# Shaping a minibinder against a Xylella fastidiosa phage-related protein

A loop tyrosine, offering both an aromatic ring and a backbone available for hydrogen bonding, is the landmark of this site on a phage-related protein from Xylella fastidiosa. Around it, loops and strands present mostly nonpolar side chains to a three-helix minibinder.

Target sequence: MKSENDNADYSIILSQLRIARLFGHNLLVLKDNSGKLISEIDGLATSKNGETKPVGYLPSDRLKAFEFKSALLYKSSQAQIALINANKEICLNKWNVALNAITLINTKNLPYPIFGLGKNSNSVTSTLIRCMDLHEPQIPSGGIAPFSGEILLSEAEIEKLQSALISR

Starting binder sequence: QFTPEEFKKIAEIARFAMHFVIEYLEKSKDKEKAIKILEEMRENLEEQVIFFADISPDVAEVFKELAEEAEEFIEKLKSR

The two are predicted to dock like this:
Amino acid sequence: MKSENDNADYSIILSQLRIARLFGHNLLVLKDNSGKLISEIDGLATSKNGETKPVGYLPSDRLKAFEFKSALLYKSSQAQIALINANKEICLNKWNVALNAITLINTKNLPYPIFGLGKNSNSVTSTLIRCMDLHEPQIPSGGIAPFSGEILLSEAEIEKLQSALISR
Amino acid sequence: QFTPEEFKKIAEIARFAMHFVIEYLEKSKDKEKAIKILEEMRENLEEQVIFFADISPDVAEVFKELAEEAEEFIEKLKSR
């Protein structure tokens, strides 16, 4: 069995795309031990036809979360902070909890509050951080990320997601 | 209940998002589709006025102003 380079850290990073000069869209990325982006997760407004949108404004718009296997919105120049640096196994286990949380969030088919005035894509990111059992810091030099810190899942749902990983 | 600073941020977000959506819809080649979308957005804005009426009259007033702006833009598009 070939050994991966487990001596160097993987990382899960909270990063912020600035929208105009004032507001931020928080997103998550997973990087391998060489600093290469493996995956990106975003909460996004989604039309009734399944198309992603930069902001929701129709009653039919939904709040969904998505994983991308390459950079969609992430740039290394963004204001960002590592949530965790750890070996591959620890980071991938955390990331898998986030992916399971995405499935649960999307099943709820939550409405997107008009103009993001309520729990929005930043709330998706905060919820995933909570599900991964990580602390959500302030992003150095970050802007305003409206409704970050708001949580979309109940404590019972979060505990179930966390327990499923441990019991295997 | 919002603090004065929280209200200012809510108003800034709402006005920025409204202008962003209007610019997005102005680029539409399908005028009739853009008008239909704007009518649905105006209806959504009016629902927010009702929702916030007892929670924060100041926020409800921002949504009322935006609904009126949407109506004005709709009339502008219809007149072209």
């Amino acid at each position: 069995m070939k050994s991966e380079n487990d001596n160097a850290d993987y990382s899960i990073i909270l990063s912020q795309l600035r929208i105009a000069r004032l507001f931020g869209h928080n997103l998550l990325v997973l990087k391998d031990n060489s600093g290469k982006l493996i995956s990106e997760i975003d909460g996004l407004a989604t039309s009734k036809n399944g198309e992603t949108k930069p902001v929701g404004y129709l009653p039919s718009d939904r709040l969904k979360a998505f994983e991308f296997k390459s950079a969609l919105l992430y740039k290394s120049s963004q204001a960002q902070i590592a949530l965790i640096n750890a070996n591959k196994e620890i980071c991938l286990n955390k990331w898998n909890v986030a992916l399971n949380a995405i499935t649960l969030i999307n099943t709820k088919n939550l409405p997107y509050p008009i103009f993001g005035l309520g729990k929005n894509s930043n709330s998706v990111t905060s919820t995933l951080i909570r599900c991964m059992d990580l602390h959500e810091p302030q992003i150095p030099s970050g802007g305003i990320a409206p409704f970050s810190g708001e949580i979309l899942l109940s404590e019972a749902e979060i505990e179930k997601l966390q327990s499923a990983l441990i019991s295997r | 209940q919002f603090t004065p600073e929280e209200f200012k941020k809510i108003a800034e977000i709402a006005r920025f998002a409204m202008h962003f959506v209007i610019e997005y819809l102005e680029k539409s080649k399908d005028k009739e589709k853009a008008i239909k979308i704007l009518e649905e957005m105006r209806e959504n804005l009016e629902e927010q006025v009702i929702f916030f009426a007892d929670i924060s009259p100041d926020v409800a007033e921002v949504f009322k102003e935006l609904a009126e702006e949407a109506e004005e833009f709709i009339e502008k598009l219809k007149s072209r």

All structures and binding effects here are computed, so experiments might show something different.

At the start, the binder's first helix runs from the target's strand residues Ile19 and Phe23 to that tyrosine, Tyr57. The second helix meets the target's Tyr57, Pro59, Ile114 and Phe115, and the third reaches its Ile114 and Leu117. Each trial modifies the baseline, meaning the best design so far, and is judged against it.

## Trial 1: E12D

E12D appears detrimental to predicted binding. The binder's Glu12, on the first helix, rests against target Phe23. Aspartate keeps the charge but is a methylene shorter, so it may not reach the ring, although the variant cannot be placed reliably enough to check. Glutamate stays.

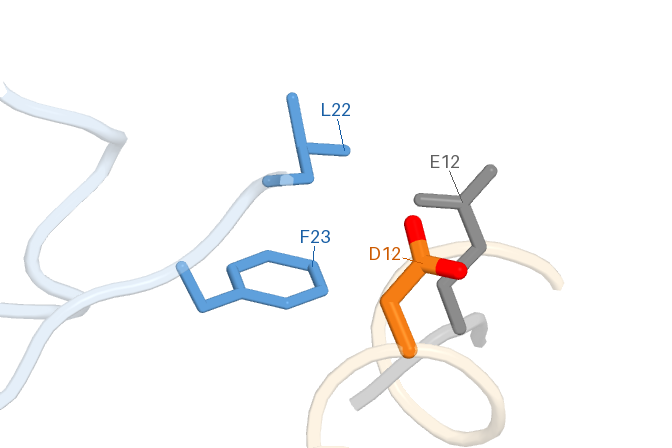
E12D beside target Leu22 and Phe23, with the old side chain gray, the new one orange and target residues blue. In every panel, a dashed line is a polar contact in that particular model; the text follows the consensus of the predictions, so the two can differ.

## Trial 2: I10S

I10S is predicted to yield a much looser binder. Ile10, on the binder's first helix, only grazes target Leu117, and the serine variant has no dependable bound position. So light a contact hardly explains the loss; perhaps isoleucine also supports the helical bundle in a way that small, polar serine cannot. The change is dropped.

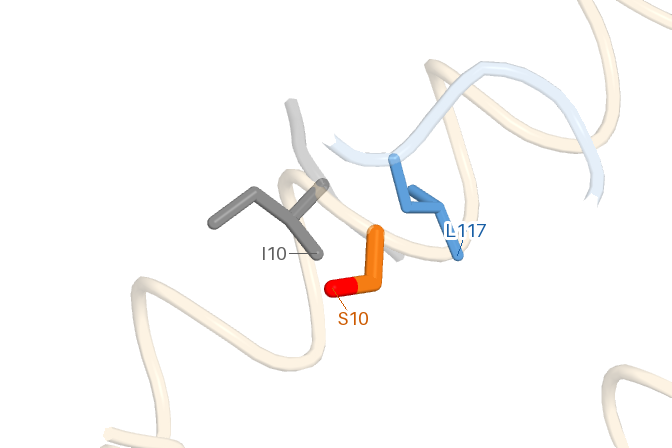
I10S near target Leu117.

## Trial 3: Q48E

After Q48E, the computed affinity is lower. Gln48, on the binder's second helix, lies against target Ile114. Glutamate has nearly the same shape, which suggests that a negative charge is unwelcome beside this nonpolar residue, though the variant's placement is uncertain. Glutamine remains.

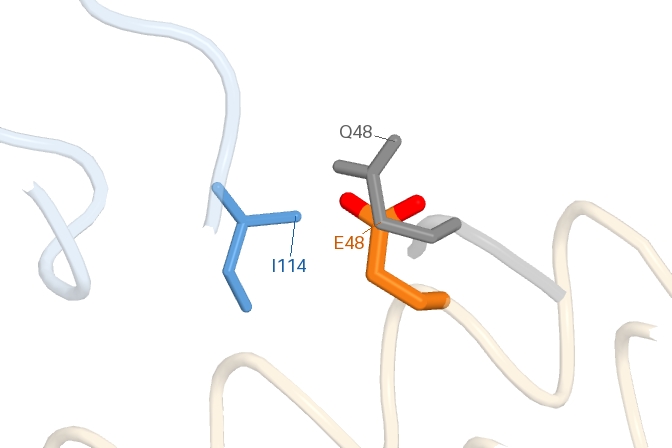
Q48E next to target Ile114.

## Trial 4: V21E

The V21E variant is predicted to bind far less strongly than the baseline. The binder's Val21, on the first helix, touches target Tyr57, whereas no convincing complex emerges with glutamate. A longer, charged side chain probably fits poorly where compact valine meets the ring. The starting design is still the baseline.

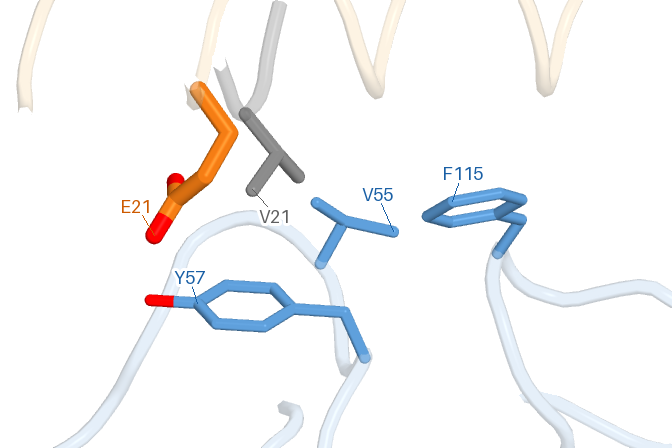
V21E overlaid on the earlier design's pose, with target Val55, Tyr57 and Phe115.

## Trial 5: Y24E

Y24E appears beneficial to modelled binding. Tyr24, on the binder's first helix, merely brushes target Tyr57, and glutamate makes no lasting target contact. No new interaction explains the gain, though a soluble, helix-friendly residue may suit this edge better than an underused ring. Y24E enters the baseline.

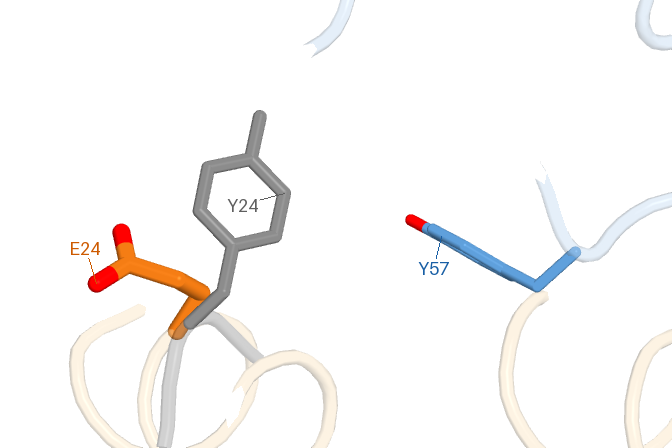
Y24E near target Tyr57.

## Trial 6: F51K

F51K is predicted to yield a tighter binder. Neither phenylalanine nor lysine at this second-helix position holds a contact with the target, but elsewhere binder Phe16 now reaches target Leu22. The benefit is presumably indirect, perhaps from replacing a greasy side chain with one comfortable in water. The baseline now carries Y24E + F51K.

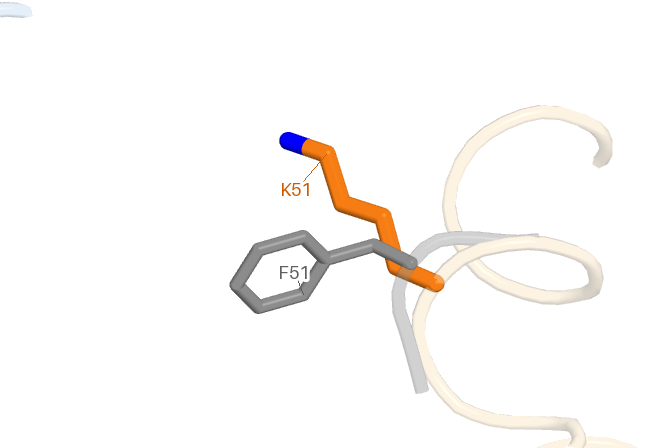
F51K, with no target residue close enough to draw.

## Trial 7: E40I

After E40I, the expected affinity is lower. Glu40, on the binder's second helix, skims target Leu58 and Pro59, while isoleucine settles against both. The contacts therefore do not explain the loss, and they show that added nonpolar packing need not improve a design. Glutamate is retained.

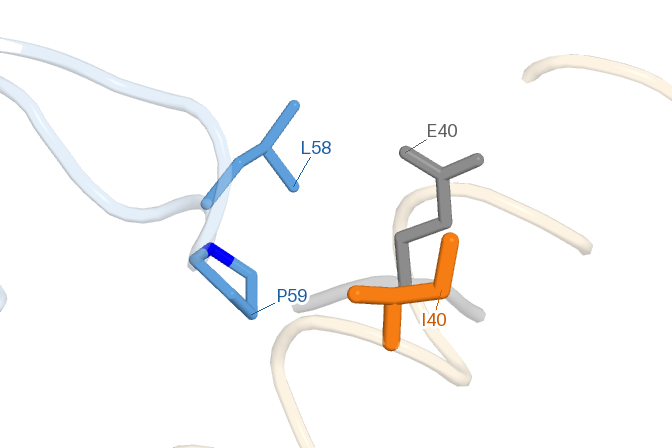
E40I beside target Leu58 and Pro59.

## Trial 8: N44E

The N44E variant is computed to bind much less strongly than the baseline. Asn44, on the binder's second helix, hydrogen-bonds to the backbone of target Tyr57 and leans on target Pro59 and Ile114. Glutamate preserves the packing but loses the bond. Unlike asparagine's amide, its carboxylate cannot donate a hydrogen bond, and partly burying the charge probably adds a penalty. Asparagine stays.

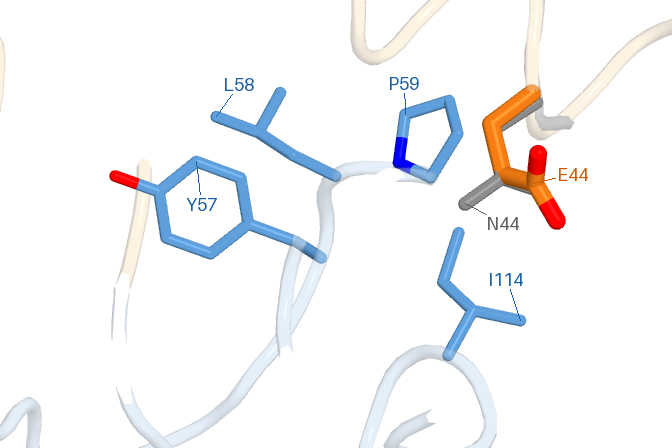
N44E among target Tyr57, Leu58, Pro59 and Ile114.

## Trial 9: L45F

L45F appears strongly detrimental to predicted binding. In the baseline, Leu45 on the binder's second helix contacts target Ile114. Phenylalanine reaches target Phe115 as well, and binder Lys9 picks up target Ile144. These additions do not account for the loss, but the larger, rigid ring may strain the surrounding packing. Leucine is kept.

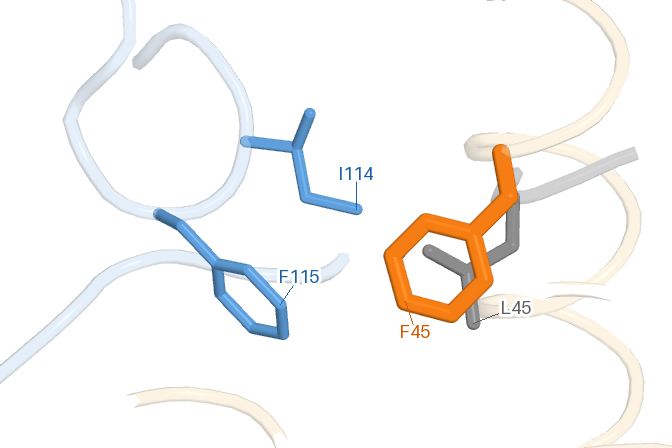
L45F with target Ile114 and Phe115.

## Trial 10: V21Y

V21Y is expected to yield a far looser binder. Where binder Val21 sits neatly against target Tyr57, the tyrosine variant finds no reliable arrangement. Since this neutral ring fares badly just as glutamate does, limited space is a likelier shared cause than charge alone. The baseline is unchanged.

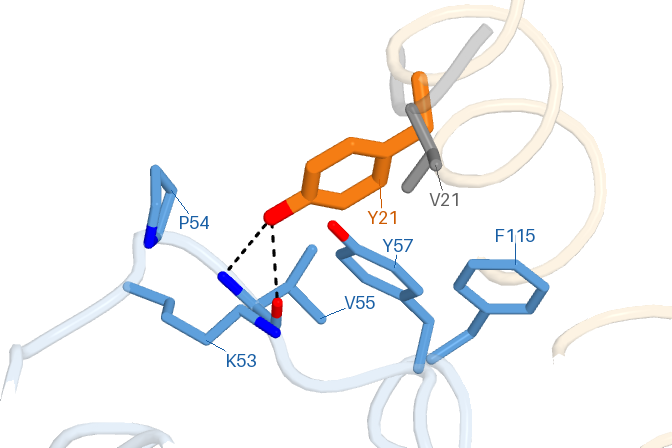
V21Y amid target Lys53, Pro54, Val55, Tyr57 and Phe115.

## Trial 11: V21L

After V21L, the modelled affinity is much lower. Leucine maintains valine's contact with target Tyr57, but the neighboring binder residue Phe20 loses target Val55. Even an extra methylene seems to disturb the fit. All three replacements are longer than valine, consistent with a tight space, and valine stays.

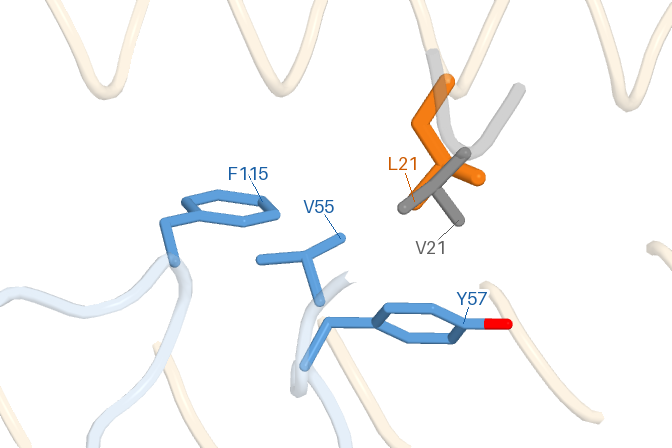
V21L with target Val55, Tyr57 and Phe115.

## Trial 12: I37T + M41F

The I37T + M41F variant is predicted to bind more strongly than the baseline. Both positions lie on the binder's second helix. Thr37 keeps isoleucine's contact with target Tyr57 and adds target Leu58, while Phe41, like methionine before it, touches target Tyr57 and Phe115.

The nearby packing also shifts. Target Phe115 gains binder Ala14 and Phe63 as partners and loses binder Met18, and Phe63 leaves target Leu117. A ring may fit the target's aromatic pair better than flexible methionine, with the smaller threonine making room, but neither change is tested alone, so neither can take the credit. Both join the baseline.

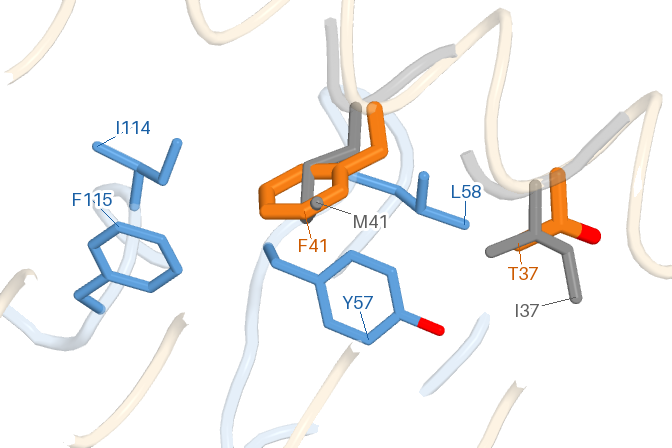
I37T + M41F with target Tyr57, Leu58, Ile114 and Phe115.

## Trial 13: K8L

K8L appears highly detrimental to computed binding. Neither residue at this first-helix position engages the target steadily, and binder Phe63 regains target Leu117, so the contacts leave the loss unexplained. Trading a surface charge for a nonpolar group may affect the binder itself. Lysine remains.

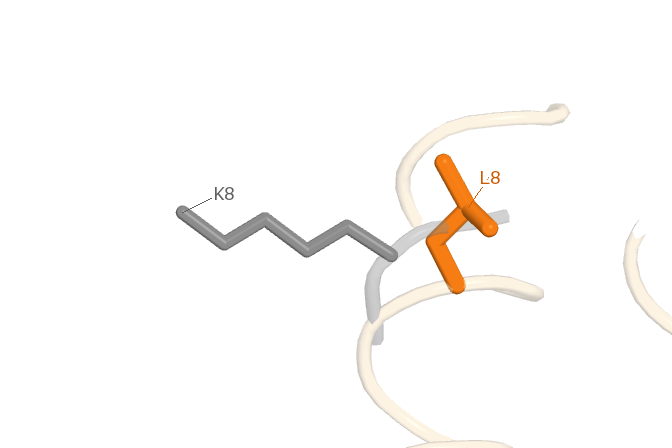
K8L, with no target residue near enough to show.

## Trial 14: I13M

I13M is predicted to yield a looser binder. Ile13, on the binder's first helix, nestles among target Phe23, Leu117 and Pro146. Methionine loses the proline, although binder Phe63 recovers target Leu117. Branched isoleucine probably fills this junction of strand and loops better than a flexible, unbranched chain. The change is discarded.

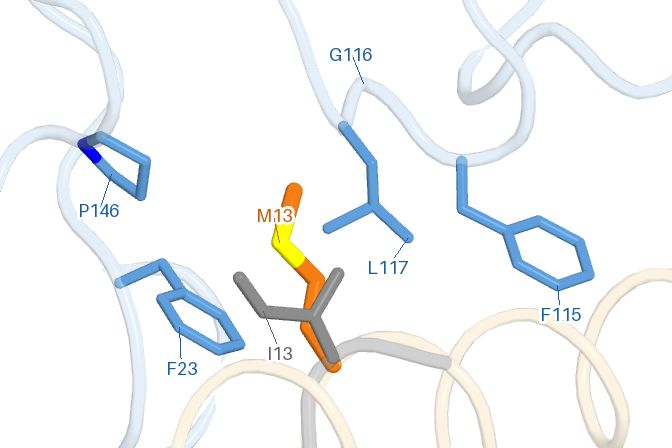
I13M among target Phe23, Phe115, Gly116, Leu117 and Pro146.

## Trial 15: K9A + F16Y

After K9A + F16Y, the predicted affinity is lower. On the binder's first helix, Lys9 lies against target Phe23, a contact that short alanine gives up. Binder Tyr16 touches target Ile19 and Ala20 as phenylalanine does, but brings a hydroxyl to a nonpolar patch. Binder Ile13 also loses target Pro146. Either change could be responsible, and neither is carried forward.

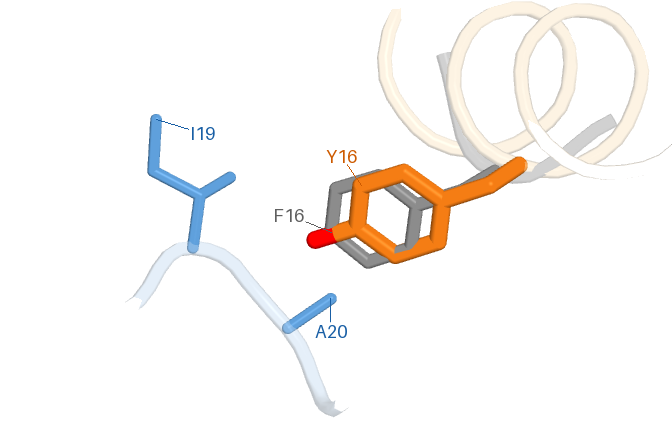
F16Y beside target Ile19 and Ala20.

## Trial 16: F20L

The F20L variant is expected to bind less strongly than the baseline. Phe20, on the binder's first helix, covers target Pro54 and Val55, whereas leucine has no persistent target contact. It probably lacks the ring's reach, and a new contact between binder Glu12 and target Leu22 does not compensate. Phenylalanine stays.

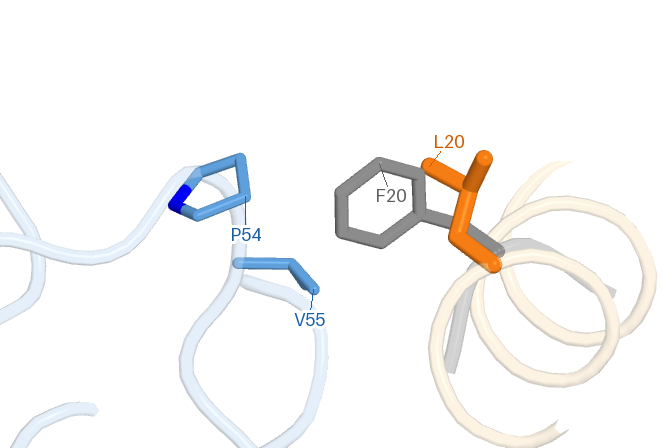
F20L near target Pro54 and Val55.

## The resulting design

The best design carries Y24E + I37T + M41F + F51K. It is predicted to bind far better than the starting binder, and its interface is modelled with confidence.

Final binder sequence: QFTPEEFKKIAEIARFAMHFVIEELEKSKDKEKAIKTLEEFRENLEEQVIKFADISPDVAEVFKELAEEAEEFIEKLKSR

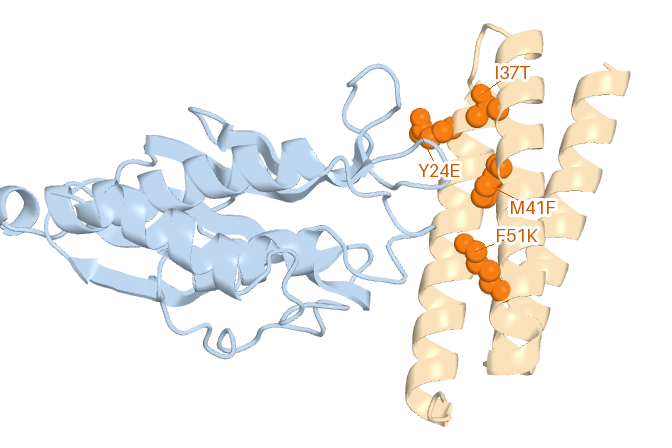
The final complex, with the target pale blue, the binder pale orange and the changed side chains as orange spheres.

## What this target wants from a binder

The predictions favor a closely fitted, mostly nonpolar face. Around target Tyr57 and Phe115, they favor compact valine at binder position 21, threonine and phenylalanine together at 37 and 41, and asparagine at 44 to hydrogen-bond with the tyrosine's backbone. Against target Ile114, the binder's Leu45 is preferred to a ring, and its neutral Gln48 to an acid.

Along the binder's first helix, they favor branched Ile10 and Ile13 near target Leu117, and aromatic Phe20 to reach target Pro54 and Val55. Toward the target's strands, binder Glu12 is preferred to aspartate, and Lys9 with Phe16 to the alternative pair. Outside the contact face, charged residues fare better at binder positions 8, 24, 40 and 51.

The predictions discourage longer side chains at binder position 21, more bulk at 45, negative charge at 44 or 48, and trimming residues that already reach the target. Extra contacts alone are no reason to keep a change.